# Side-chain replacements in a nanobody against a phosphotransferase IIB component

The target was the galactitol-specific phosphotransferase enzyme IIB component from Bacillales.

Target sequence: MKKVIVACGGGIATSTLIADKVRQTLDEAGIDYQLTQTTLSELVYEVSDADLIVTSMKVESDFGVPALSGAGFLTGINEKGIKEQIISALSD

Starting nanobody, numbered sequentially along its chain: QVQLVESGGGLVQVGGSLRLSCVVSGSGVGLLKMGWYRQAPGKRREMVADISFRGRAKYAGSVKGRFTISRDNAKKTSYLQMNNVKPEDTGVYYCRLGKELSYWGQGTQVTVSS

Co-folded model of the target and the binder:
Amino acid sequence: MKKVIVACGGGIATSTLIADKVRQTLDEAGIDYQLTQTTLSELVYEVSDADLIVTSMKVESDFGVPALSGAGFLTGINEKGIKEQIISALSD
Amino acid sequence: QVQLVESGGGLVQVGGSLRLSCVVSGSGVGLLKMGWYRQAPGKRREMVADISFRGRAKYAGSVKGRFTISRDNAKKTSYLQMNNVKPEDTGVYYCRLGKELSYWGQGTQVTVSS
């Protein structure tokens, strides 16, 4: 069971779209997961047990957990690269 | 703009050791799998080793126990430690980043001499 956090600084619609793309990626890869949507301000309380963080914004901080920007899911740019990184980060 | 730069290749005596490095520059690729491939003259390029973001390594049977792949995620660098090298290890070694959308370095020559 992989714990994935989707963290946004913006509105719920942005977070939901990114979360849906992450779920689709993990489902297609056959990865067993639990996904939590949260805000960037609340992320600090959840990060310690997460396997991957996907944000809506540029990743500038070290969370002690693998993190990447899912902004490309919103723009349509480099979606395959984002999906591949998600799978790589969660594969043993 | 993603670029991969290999270094550390050269001449090494049979039974010796050599360490290859591959530095990745560019954004949006930091969590990808890293790997090393090689191509000897007249042969197809073959996988040598790869390593997941979380550090799980896989090796070709011909190098298992002699080569070790590692990565430093903060430096975006992979390393291939080649120990107890053999003449059949001679070839051009290529760094690879990713699997489906993959990036390749230009290669570094490793020559094993007796």

All structures and effects described here are a structural model's predictions, plausible but untested by experiment.

1. The nanobody replacement L32→K, in CDR1, made predicted affinity fall sharply. Leucine had rested against E84 and Q85 on a target helix, whereas the lysine mutant could not be placed reliably. A positive charge beside E84 might look attractive, but the long, charged side chain was probably hard to accommodate here.

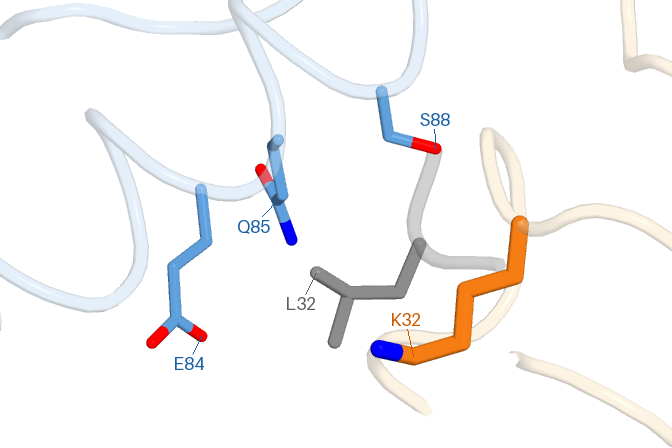
L32→K beside target E84, Q85 and S88, with the old side chain gray, the new one orange and target residues blue. Only one of the repeated predictions is pictured each time, with dashes for its possible hydrogen bonds; some don't hold up in repeat predictions, and the text doesn't count them.

2. The CDR2 mutant R54→Q underperformed the starting design in silico. Although close to the like charge of target K2, arginine had hydrogen-bonded to the target backbone at D51 and A89 and leaned on A89. No dependable binding geometry emerged for glutamine, which may be too short to bridge those backbone groups.

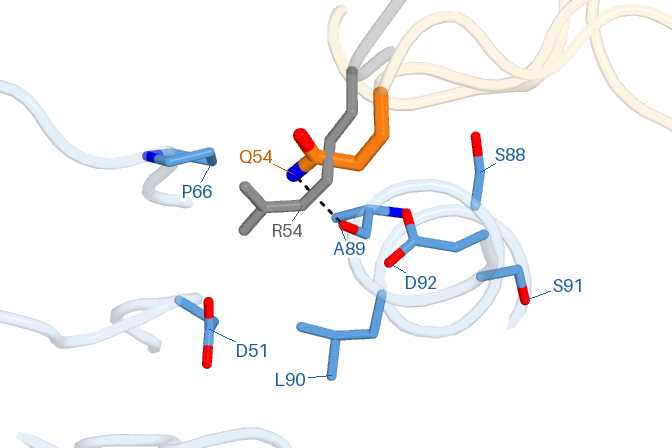
R54→Q among target D51, P66 and S88 through D92.

3. With R56→P, also in CDR2, predicted affinity was essentially unchanged, and the starting design remained the current lead. Arginine had touched target D92 and hydrogen-bonded to its backbone; proline lay against loop residues S91 and D92 without that bond. Elsewhere, the backbone of nanobody F53 gained a bond to target S88, while nanobody E100 approached the like charge of target E84. Gains and losses may have cancelled.

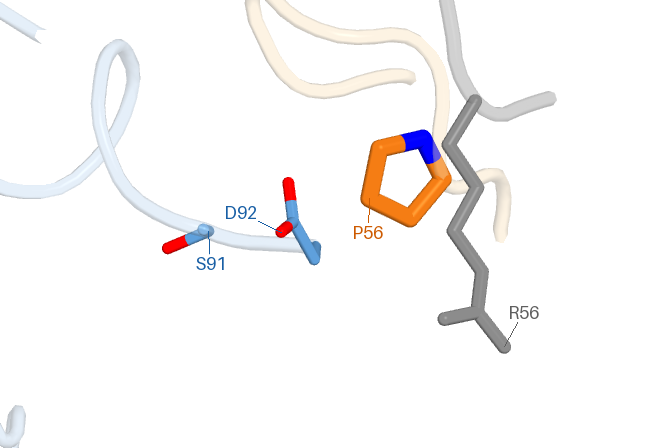
R56→P next to target S91 and D92.

4. K33→P in CDR1 was expected to help, and this mutant became the current lead. The lysine backbone had hydrogen-bonded to target S88; proline, which has no amide hydrogen, sat against target E84 instead. The backbone of nanobody F53 gained a bond to S88, while nanobody L101 lost its contact with target K80 and its backbone bond to E84. Proline's ring may have steadied the loop in a favorable shape.

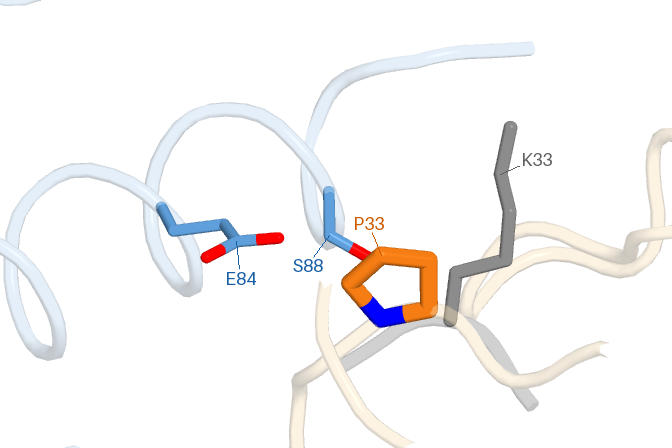
K33→P with target E84 and S88.

5. Predicted affinity fell with E100→R in CDR3, so glutamate stayed. Both residues hydrogen-bonded to target E84 through their backbone, and nanobody R54 gained a contact with target L90. Reversing the charge produced no salt bridge to E84, and the contacts did not explain the decline.

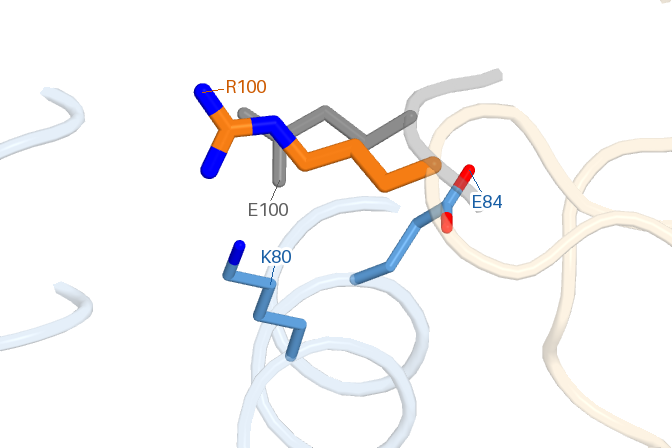
E100→R near target K80 and E84.

6. The CDR1 replacement L31→Q was expected to hurt badly. Leucine had nestled among target P66, L68, Q85 and A89, with its backbone bonded to Q85 and S88. The mutant had no trustworthy placement. This largely nonpolar patch, where a loop, a strand and a helix meet, probably could not repay the cost of stripping water from a polar amide.

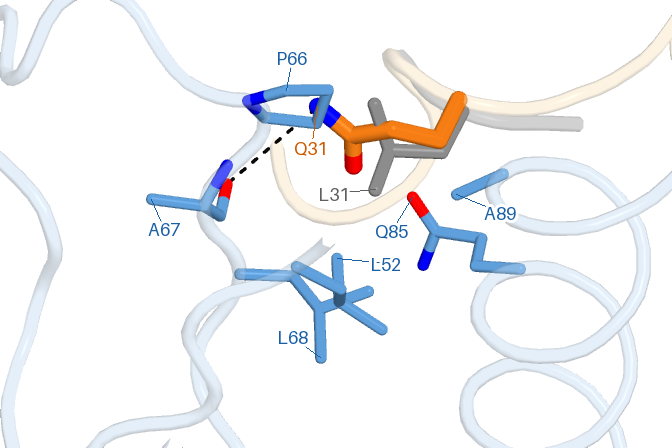
L31→Q amid target L52, P66, A67, L68, Q85 and A89.

7. R54→Y in CDR2 greatly underperformed the current lead in silico. Arginine had retained its bonds to the target backbone at D51 and A89, but the tyrosine complex was too uncertain to interpret. Together with the glutamine result, this suggested a need for arginine's flexible reach and its guanidinium group, which can donate hydrogen bonds in several directions.

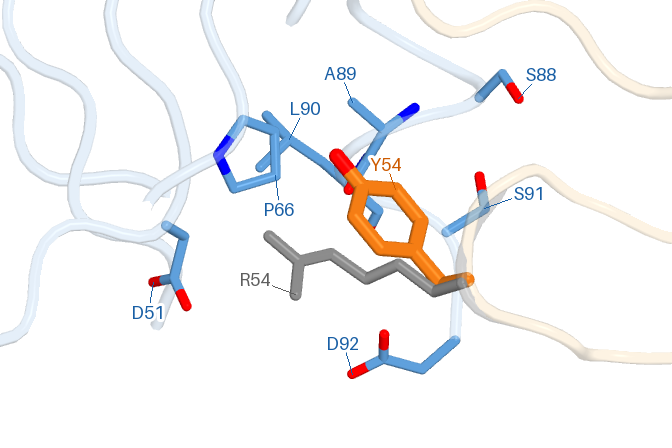
R54→Y overlaid on the earlier design's pose, with target D51, P66 and S88 through D92.

8. After G98→L in CDR3, predicted affinity fell steeply. Glycine had only grazed target E84, and the leucine mutant found no convincing position. A residue with little contact can still matter: there may have been no room for a large side chain, or the loop may have needed backbone angles that favor glycine.

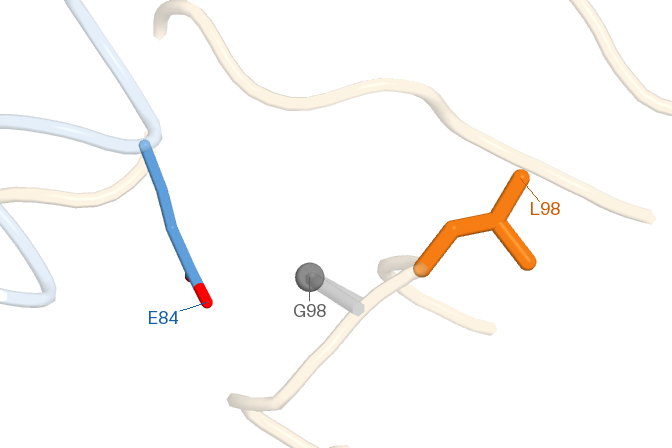
G98→L beside target E84.

9. F53→L in CDR2 was expected to hurt severely. Phenylalanine had covered target P66, S88 and A89 while its backbone bonded to S88; the mutant's contacts could not be assigned with confidence. Leucine is also hydrophobic, so the loss pointed to a need for the broad, flat face of a ring.

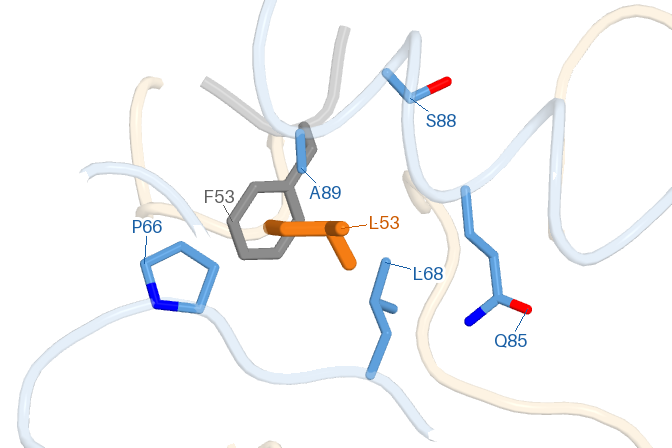
F53→L with target P66, L68, Q85, S88 and A89.

10. The CDR1 mutant L32→N outperformed the current lead in silico, and N32 was carried forward with P33. Leucine had touched target E84 and Q85, of which asparagine kept only Q85. Nanobody S52 now met target S88, and nanobody F53 and R54 formed backbone-to-backbone hydrogen bonds with it, although nanobody G28 lost its backbone bond to Q85. Unlike lysine, the compact, neutral asparagine may have let CDR2 settle closer to the helix.

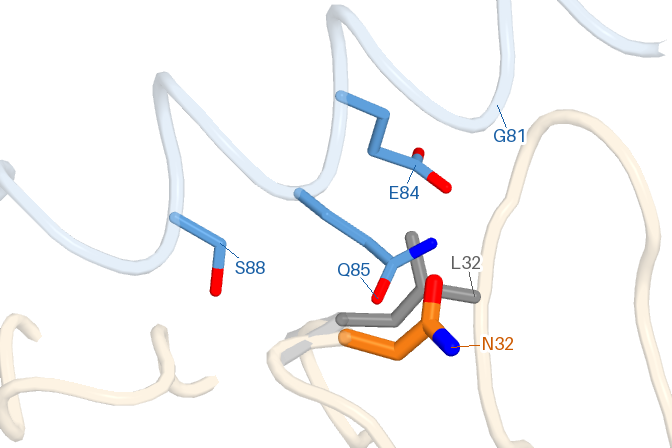
L32→N near target G81, E84, Q85 and S88.

11. G98→R in CDR3 sent predicted affinity far below that of the new lead. Glycine had again made only glancing contact with target E84. Arginine could in principle pair with that acid, but no reliable complex emerged. As with leucine, added bulk or lost backbone freedom was the likely problem.

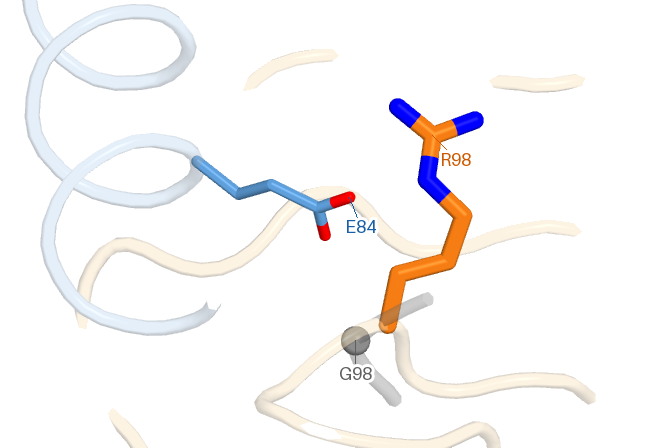
G98→R beside target E84.

12. The CDR3 mutant K99→N performed about as well as the current lead in silico and was not kept. Asparagine preserved lysine's packing and backbone bond with target E84 and added a side-chain hydrogen bond to it. However, nanobody R54 lost its bonds to the target backbone at D51 and A89 and its contact with S91, perhaps offsetting the local gain.

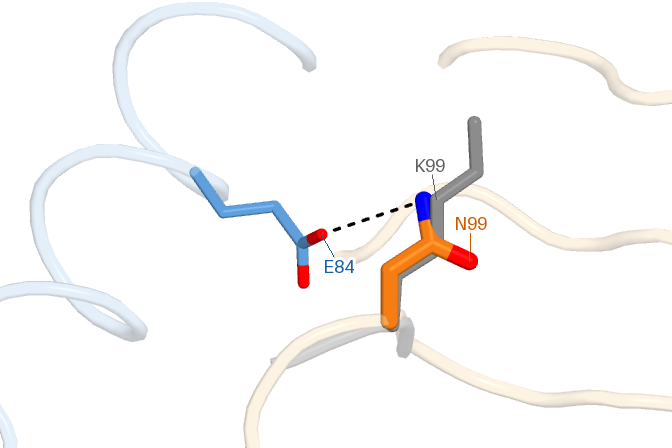
K99→N next to target E84.

13. F53→L, now made in the lead carrying N32, again underperformed by a wide margin in silico. Phenylalanine had lain across target P66, S88 and A89, its backbone bonded to both the side chain and backbone of S88. The mutant's placement remained uncertain, suggesting that the added CDR2 backbone bonding did not make the ring dispensable.

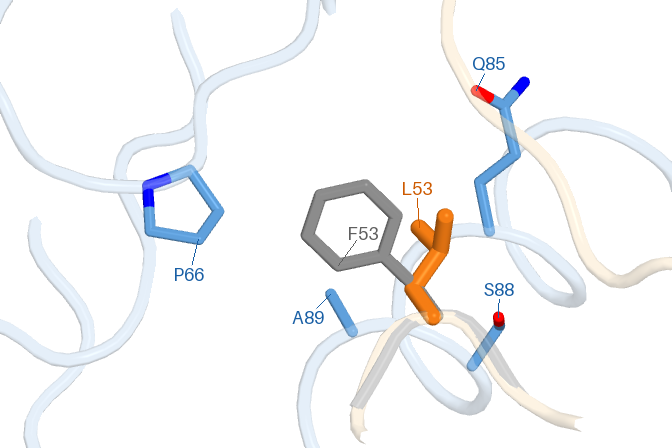
F53→L superimposed on the earlier design's pose, with target P66, Q85, S88 and A89.

14. Predicted affinity fell heavily with F53→I. Where phenylalanine had spanned target P66, S88 and A89, isoleucine yielded no credible arrangement. Leucine and isoleucine branch at different carbons yet fared alike, implicating their smaller, nonaromatic surfaces more than the position of the branch.

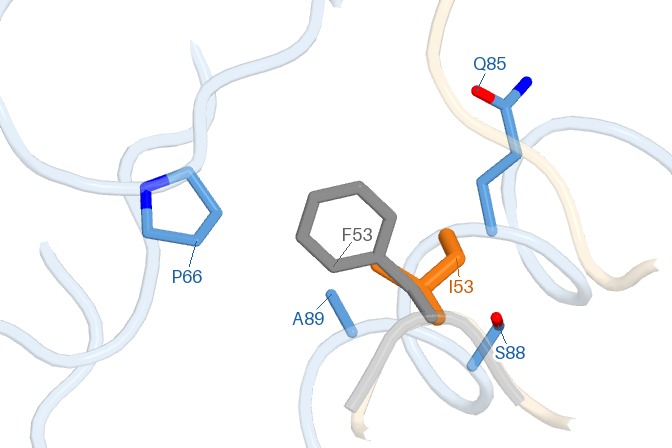
F53→I laid onto the earlier design's pose, with target P66, Q85, S88 and A89.

15. G98→L, repeated with N32 present, was once more expected to hurt greatly. Glycine's light brush with target E84 gave way to a complex that could not be modelled with confidence. The apparent need for a small or flexible residue had survived the change in CDR1.

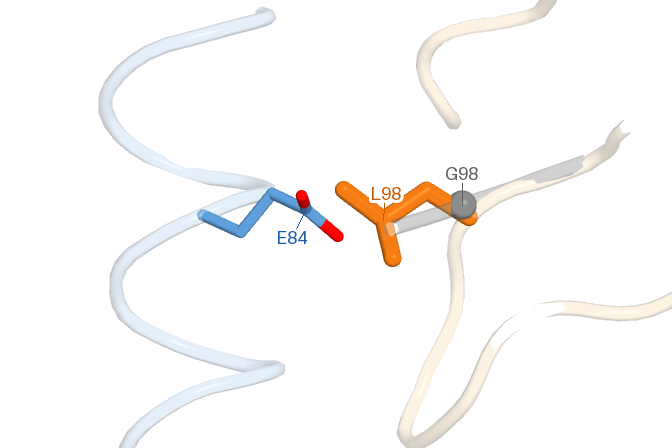
G98→L overlaid on the earlier design's pose, beside target E84.

16. With F53→W in CDR2, predicted affinity rose, and the replacement was kept. Tryptophan touched the same target residues as phenylalanine, P66, S88 and A89, and preserved the backbone bonds to S88. No new partner accounted for the gain. The larger ring may have covered the same patch more fully, consistent with the losses for leucine and isoleucine.

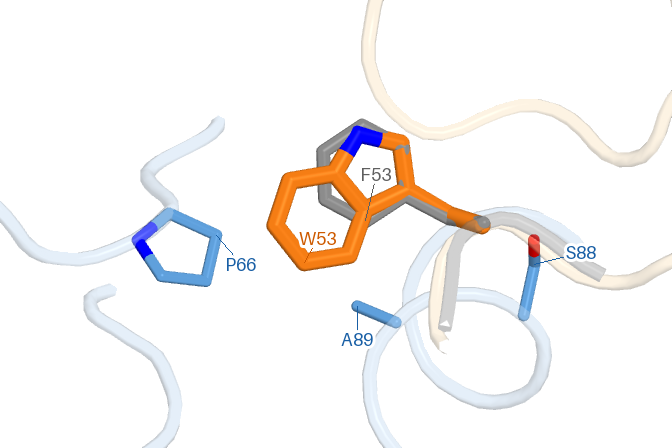
F53→W with target P66, S88 and A89.

The best design overall combined L32→N, K33→P and F53→W. It far outperformed the starting nanobody in silico, and its interface was predicted with confidence.

Final sequence: QVQLVESGGGLVQVGGSLRLSCVVSGSGVGLNPMGWYRQAPGKRREMVADISWRGRAKYAGSVKGRFTISRDNAKKTSYLQMNNVKPEDTGVYYCRLGKELSYWGQGTQVTVSS

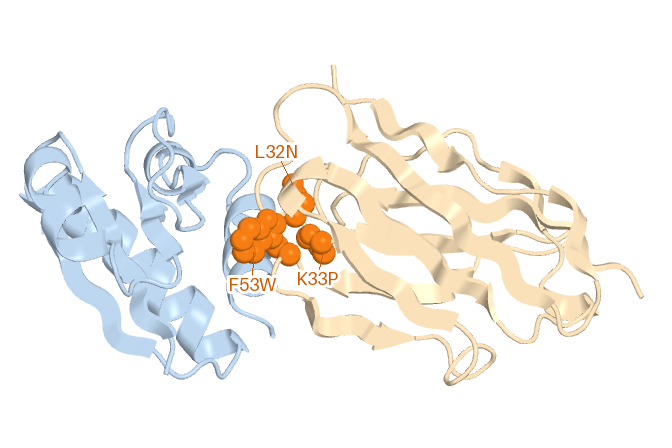
The whole final complex, with the target pale blue, the nanobody pale orange and side chains that differ from the start as orange spheres.

The predictions favored a binder that gripped the target helix at E84, Q85 and S88 largely through its own backbone hydrogen bonds, with nonpolar side chains covering the adjoining surface. Binder position 31 favored hydrophobic leucine against target P66, L68 and A89, and position 53 favored a large aromatic ring, with tryptophan the best tried. Arginine at binder position 54 reached the target backbone at D51 and A89. Compact, neutral asparagine at 32, proline at 33 and glycine at 98 probably supported the fit of the loops.

Binder positions 56 and 99 were more forgiving, accepting proline and asparagine respectively without benefit. The predictions argued against glutamine at 31, lysine at 32, aliphatic side chains at 53, glutamine or tyrosine at 54, and bulk at 98. They also discouraged adding positive charge merely because target E84 was nearby, since doing so at binder position 32, 98 or 100 lowered predicted affinity each time.